Client: The target is an acetyltransferase from Pseudomonadota: MTEPTQPNTRQAQGGEFAVKSFQELTTGELMAIYRLRQQVFIIEQNCPYPDIDESDLSARHVFNSDHSKIVAYARIVTDEFGDFHIGRVVVAATQRHQGLGQSLMKTAIGLCQDRDSQRPIIISAQSYLSSFYQALGFEATGDYYLEDNIPHMRMILAPE

The starting binder is a nanobody, numbered sequentially: EVQLQASGGGLVQAGGSLRLSCAASGSSRKIDIWAWYRQSPGKERELVAKSYLRSSYIADSVKGRFTISNDAAKNTVDLQMNSLKPEDTAVYYCNAVSYSQSPRNVKSQNVWGQGTQVTVSS

Backbone model:
Amino acid sequence: MTEPTQPNTRQAQGGEFAVKSFQELTTGELMAIYRLRQQVFIIEQNCPYPDIDESDLSARHVFNSDHSKIVAYARIVTDEFGDFHIGRVVVAATQRHQGLGQSLMKTAIGLCQDRDSQRPIIISAQSYLSSFYQALGFEATGDYYLEDNIPHMRMILAPE
Amino acid sequence: EVQLQASGGGLVQAGGSLRLSCAASGSSRKIDIWAWYRQSPGKERELVAKSYLRSSYIADSVKGRFTISNDAAKNTVDLQMNSLKPEDTAVYYCNAVSYSQSPRNVKSQNVWGQGTQVTVSS
């Protein structure tokens, strides 16, 4: 388990995640979210694909509330059966390994459980992050696959 | 595309037991979540049970009486119904979800079996 970031750095981020619907996002926030997702998922990972999709319209968007610099983001999509999918989980390269990803995921999980504690949470995890998600209580289903030549596994956090 | 075939319904006396079974065919994709729903006359369809990899959800109204189990090798899910009551009378539907293997897409195959009637007489 990595130690948390320095208190002054983590305090600016850790307890103050914003959550907004698509309609509640300002255009500046939307731009910053998409810039972060593009930088990491497409540019850094060298993986051209259409990252922006219609799920963004119905999702809850979770991000650090430090106004003009969004460095951590995840989205929560509720599917047609009421089950939760957390996706697009990203932390800017300069902010990694400081506990921000864990804080982000704990916040997103809490938002799902607060909405409905009897529903599972589903993720499609890049395989190299399996230990990170397992530490949060997710379990691999045994389904391993490639998405754009990147290894993935499906993981589920079951309700109690 | 996945196709579901349900079986095991029928008429049973109150206090009795039934076992419903649902089999998936037509695809090699793993089923990620199995579920049983039921619909009584004049009511909306309600969730009875879901089966995950290592855990399950059972609706409060049937907790302690119903058990869900799946067999990945046979690609089946069963609903064991014990201590049946007249209010359990309904058409029971199995449901299977196979989530997309794409991190970009939260939609997946979601298929329903044809209903099977369970009638519990007093």

Consultant: Every structure and outcome here is computed, and none has been confirmed by experiment.

Client: What's the verdict on the binder substitution p.Arg104Leu?

Consultant: No real change in predicted binding. Neither version of this CDR3 residue yields a reliable placement on the target, so there are no contacts to interpret. The starting design stays.

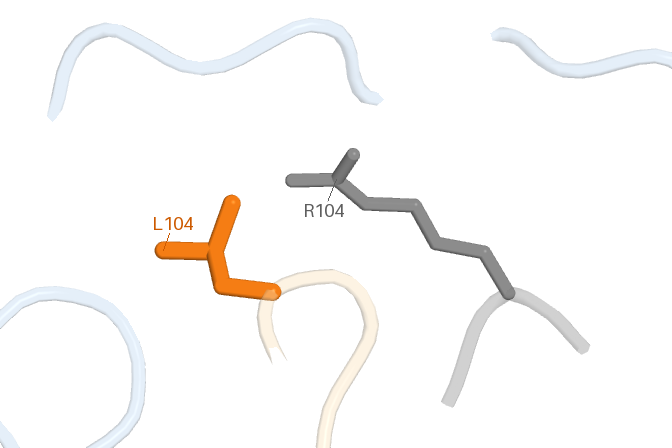
p.Arg104Leu, old binder overlaid on the new pose, with the old side chain gray, the new orange, and no target residues (otherwise blue) near enough to draw. Throughout, dashed lines are the polar contacts of just the one model drawn; some don't hold up in repeat predictions, and the text doesn't count them.

Client: Summarise the consequence of p.Tyr99Leu.

Consultant: Reduced predicted binding, so it is dropped. CDR3 loses an aromatic ring and a hydroxyl, but with both placements uncertain, no particular contact can be blamed.

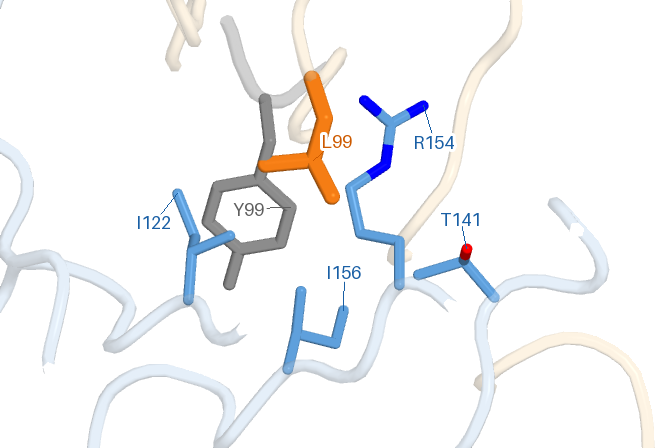
p.Tyr99Leu, old binder overlaid on the new pose, with target Ile122, Thr141, Arg154 and Ile156.

Client: Does p.Leu53Ala strengthen binding?

Consultant: Yes, greatly, in the prediction. The binder now has a credible pose, with Ala53 in CDR2 resting against target Glu139 and Thr141. Leucine may be too bulky for that polar surface. This becomes the best design so far.

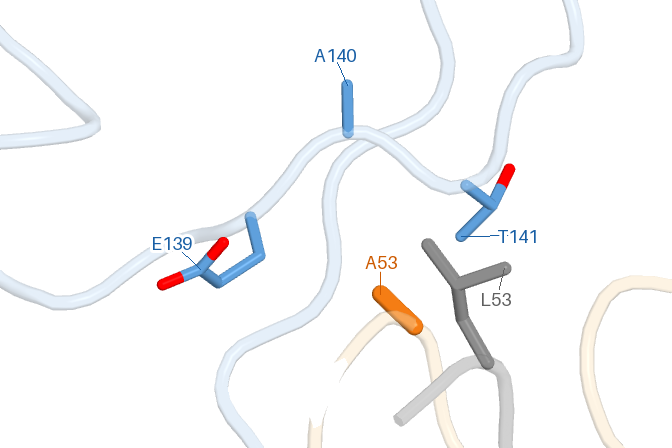
p.Leu53Ala with target Glu139, Ala140 and Thr141.

Client: Tell me plainly whether p.Pro103Ser helps or harms.

Consultant: It helps predicted binding and is kept. In CDR3, proline only grazes target Glu147. Serine hydrogen-bonds to it and adds backbone bonds with target Arg88 and Glu147. Its hydroxyl and backbone NH, both absent from proline, plausibly outweigh losses elsewhere, including binder Asp32's salt bridge to target Arg154.

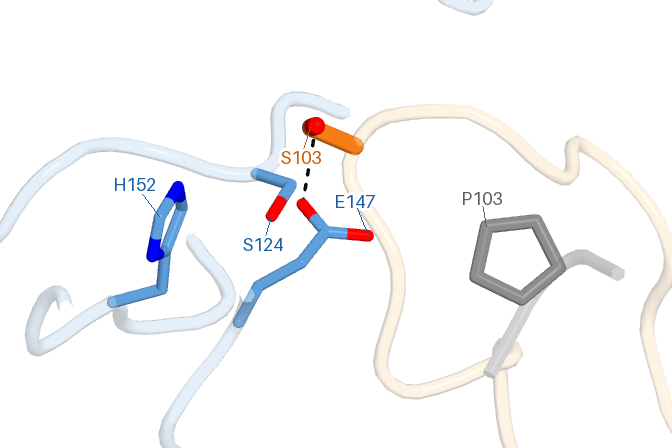
p.Pro103Ser, old binder overlaid on the new pose, with target Ser124, Glu147 and His152.

Client: Would p.Arg54Gln be preferred over the best design so far?

Consultant: No, neither is predicted to bind better, so arginine stays. Both residues lie against target Glu139 and make a backbone hydrogen bond with it, suggesting that this CDR2 contact needs no positive charge.

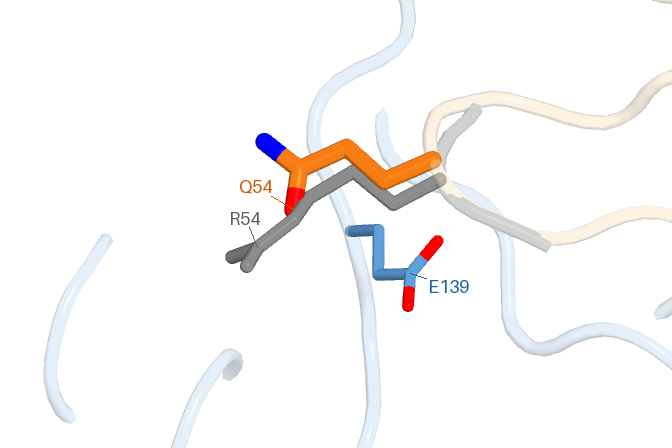
p.Arg54Gln with target Glu139.

Client: What's the verdict on p.Gln101Asn?

Consultant: Unfavorable: weaker predicted binding. In CDR3, glutamine hydrogen-bonds to target Asp143 and leans on target Tyr145. Asparagine keeps only the Tyr145 contact, probably because it is one carbon shorter. Glutamine stays.

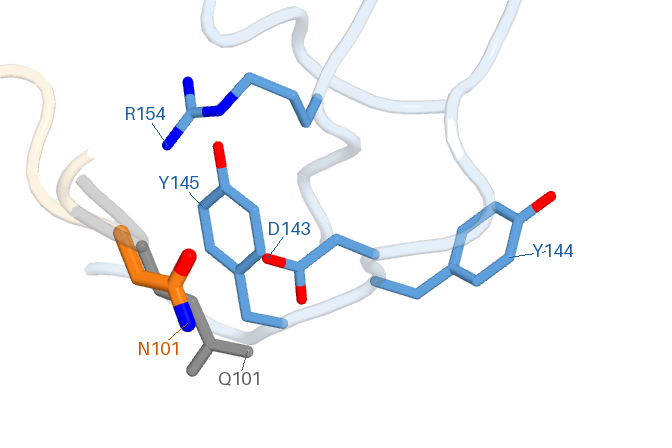
p.Gln101Asn with target Asp143, Tyr145 and Arg154.

Client: And the consequence of p.Lys30Pro?

Consultant: Essentially unaltered predicted binding. Either residue at this CDR1 position sits against target Asp143, and lysine has no salt bridge there to lose. Lysine is retained.

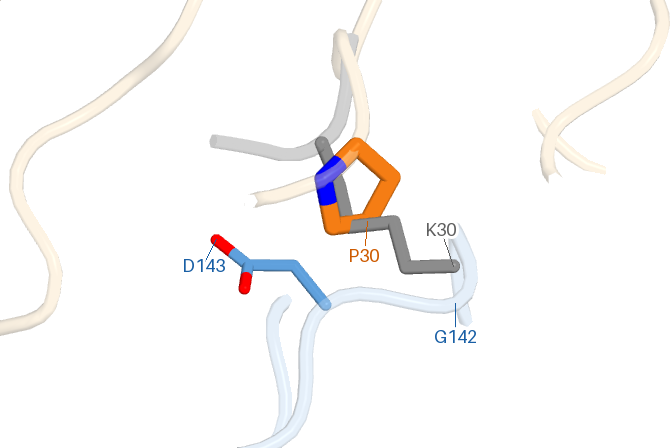
p.Lys30Pro with target Gly142 and Asp143.

Client: Do p.Arg104Lys and p.Asn110Ala together strengthen binding?

Consultant: No, predicted binding weakens, and both are dropped. Binder Arg104 forms salt bridges with target Glu147 and Asp148. Lysine keeps only the Asp148 bridge, though it still touches target Tyr49 and Glu147. Binder position 110, also in CDR3, meets target Phe81 either way. Arginine's broader charged group may span two acids better, but the substitutions aren't separated.

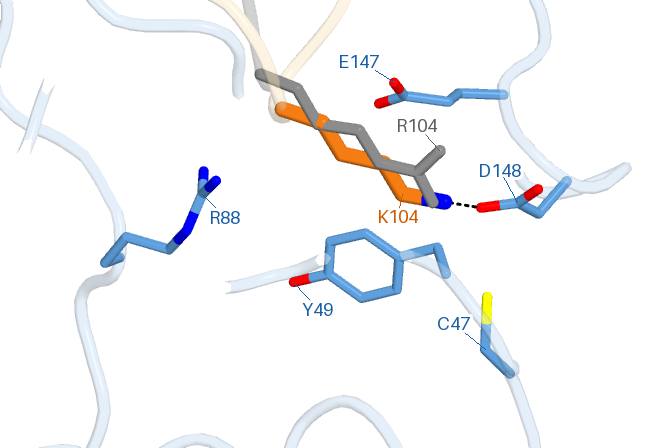
p.Arg104Lys with target Tyr49, Arg88, Glu147 and Asp148.

Client: Does pairing p.Asp32Ser with p.Ser100Asp help or harm?

Consultant: It helps predicted binding, and both carry forward. In CDR1, serine gives up a hydrogen bond to target Thr141 but stays against it, and removes a negative charge close to target Asp143. In CDR3, Asp100 preserves the backbone bond to target Arg154, and binder Ser102 gains one too. Less repulsion is a plausible reason, though neither substitution can take sole credit.

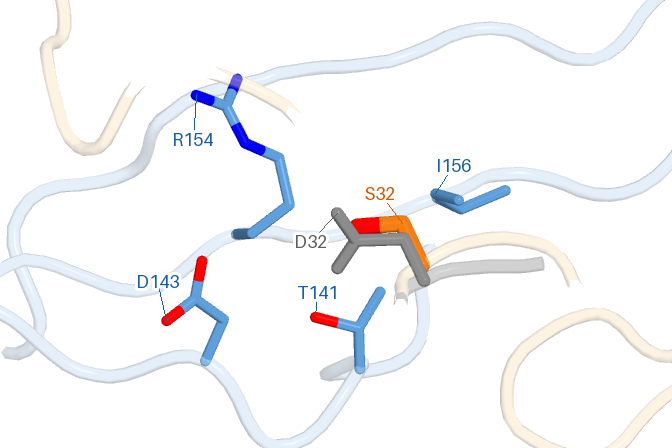
p.Asp32Ser with target Thr141, Asp143 and Arg154.

Client: Would p.Ser32Arg with p.Asn110Trp be preferred?

Consultant: No, the best design so far is predicted to bind far better. Binder Arg32 gains a salt bridge to target Asp143, but binder Lys30 loses its contacts with target Gly142 and Asp143, and binder Lys50 ends up near the like-charged target Arg119. Tryptophan meets target Phe81, as asparagine does. Either large side chain could be disturbing the fit.

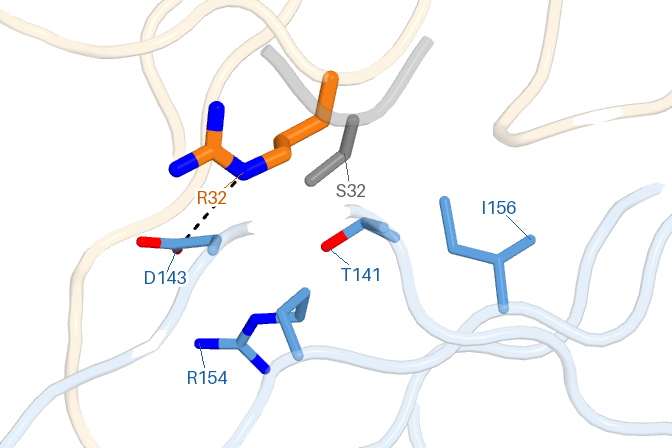
p.Ser32Arg with target Thr141, Asp143 and Arg154.

Client: What's the verdict on p.Gln101Asn in the current background?

Consultant: Weaker predicted binding again, so it is dropped. Asparagine now touches both target Asp143 and Tyr145, yet still lacks glutamine's hydrogen bond, so touching alone seems insufficient. Binder Arg104 also loses its backbone bond to target Arg88.

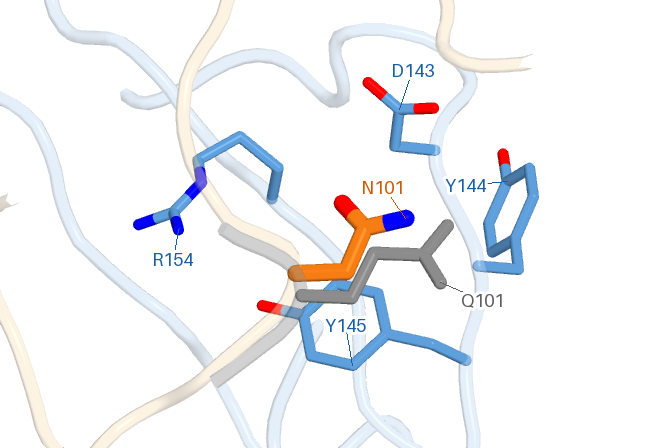
p.Gln101Asn with target Asp143, Tyr145 and Arg154.

Client: Summarise the effect of p.Tyr52Glu with p.Asp100Pro.

Consultant: Sharply reduced predicted binding, and neither is kept. Tyr52 in CDR2 covers a hydrophobic patch of target Pro120, Ile156, Ala158 and Pro159, whereas glutamate reaches only Ala158. Proline retains the backbone bond to target Arg154, though binder Lys30 and Arg104 each lose a backbone bond. A charge probably suits that patch poorly, but proline may share the blame.

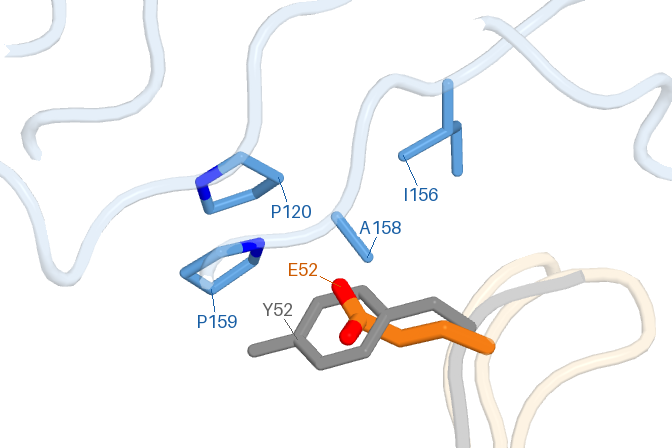
p.Tyr52Glu with target Pro120, Ile156, Ala158 and Pro159.

Client: Does p.Gln101Lys strengthen binding?

Consultant: No, it is predicted to weaken it, so glutamine stays. Lysine lies against target Asp143 and Tyr145 without the hydrogen bond or a replacement salt bridge. Binder Lys30 also loses its backbone bond to that aspartate. Geometry seems to matter more here than opposite charge.

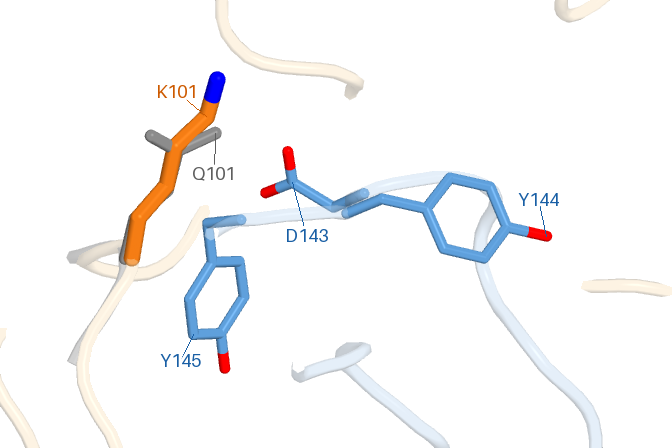
p.Gln101Lys with target Asp143, Tyr144 and Tyr145.

Client: Plainly, does p.Ser108Gly help or harm?

Consultant: It helps predicted binding and is kept. Serine only brushes target Phe81, and glycine only brushes that residue and target Glu80, so direct contact explains little. Glycine's flexibility may let CDR3 settle: binder Val97 now meets target Phe81, and binder Tyr99 hydrogen-bonds to target Asp79, although binder Ser32 leaves target Thr141.

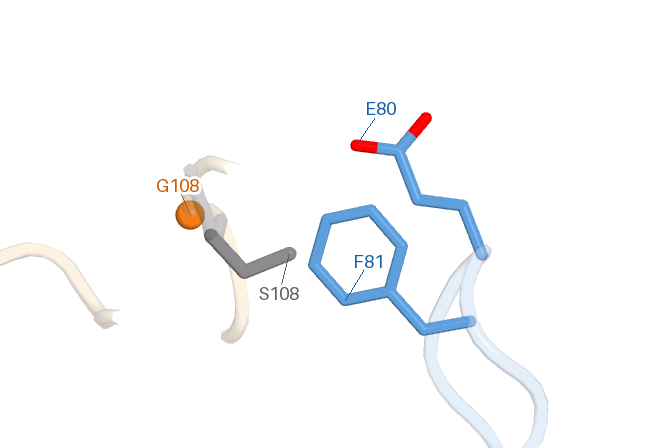
p.Ser108Gly with target Glu80 and Phe81.

Client: Would p.Tyr52Ile be preferred?

Consultant: No, the best design so far has stronger predicted binding. Isoleucine keeps target Pro120, Ala158 and Pro159 but misses Ile156, and a new salt bridge from binder Arg54 to target Glu139 doesn't compensate. The patch appears to need the ring's breadth as well as hydrophobicity.

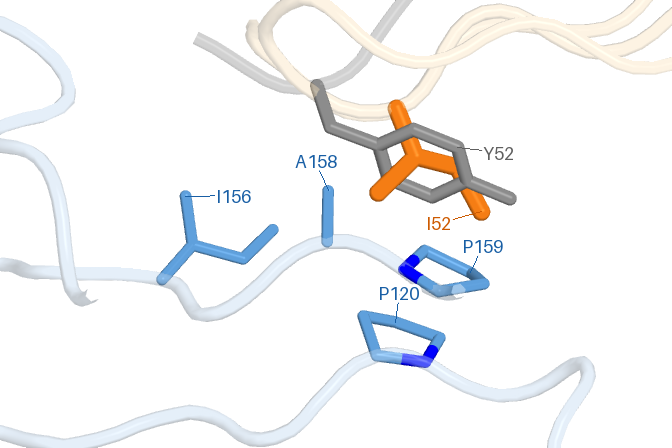
p.Tyr52Ile with target Pro120, Ile156, Ala158 and Pro159.

Client: What's the verdict on p.Ser102Gln?

Consultant: Much weaker predicted binding, so serine stays. It hydrogen-bonds to target Glu147 and makes a backbone bond with target Arg154. Glutamine loses both and scarcely reaches Glu147. The whole pose moves, and binder Arg54 loses its backbone bond to target Glu139. This CDR3 site probably lacks room for the longer side chain.

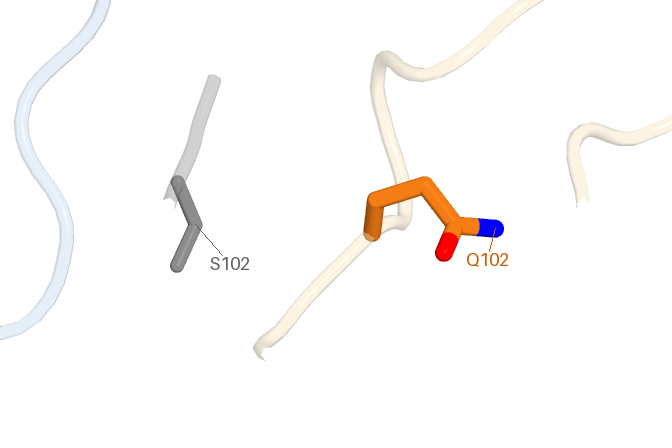
p.Ser102Gln, old binder overlaid on the new pose, with no target residue near enough to draw.

Client: Which design is best overall?

Consultant: The one combining p.Asp32Ser, p.Leu53Ala, p.Ser100Asp, p.Pro103Ser and p.Ser108Gly: EVQLQASGGGLVQAGGSLRLSCAASGSSRKISIWAWYRQSPGKERELVAKSYARSSYIADSVKGRFTISNDAAKNTVDLQMNSLKPEDTAVYYCNAVSYDQSSRNVKGQNVWGQGTQVTVSS

Its interface is modelled with confidence, and its predicted binding is far better than the starting design's.

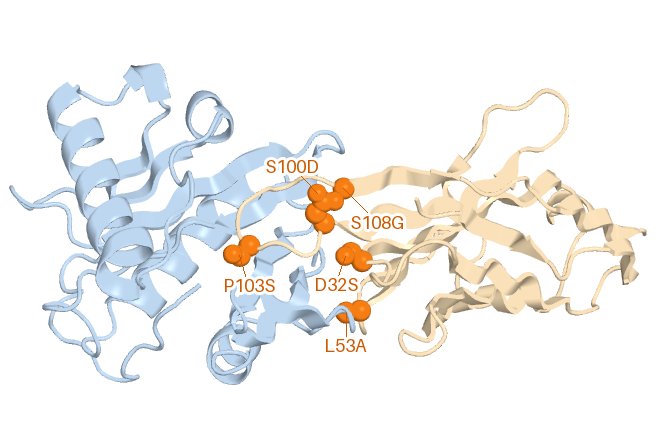
The final complex, target pale blue and binder pale orange, with side chains that differ from the start as orange spheres.

Client: What does this target want from a binder?

Consultant: The predictions favor a closely fitted polar stretch in CDR3. Binder Gln101 supplies an amide that reaches target Asp143, the small hydroxyl residues Ser102 and Ser103 bond to target Glu147, and Arg104 bridges target Glu147 and Asp148. Binder positions 100 and 102 make backbone bonds with target Arg154. Nearby, binder Tyr99 lies against target Phe81, His85 and Ile122 and bonds to Asp79, while glycine is favored at binder position 108.

In CDR2, they favor a broad aromatic at 52 over the target's hydrophobic patch and a small residue at 53. Small and neutral also looks suitable at binder position 32, though that evidence comes from paired substitutions. Binder positions 30 and 54 tolerate the replacements tried.

The predictions argue against bulk at binder positions 53 and 102, proline at 103, losing the ring at 52 or 99, and asparagine or lysine at 101. Placing a positive charge beside target Asp143 brings no predicted gain in either variant that tries it.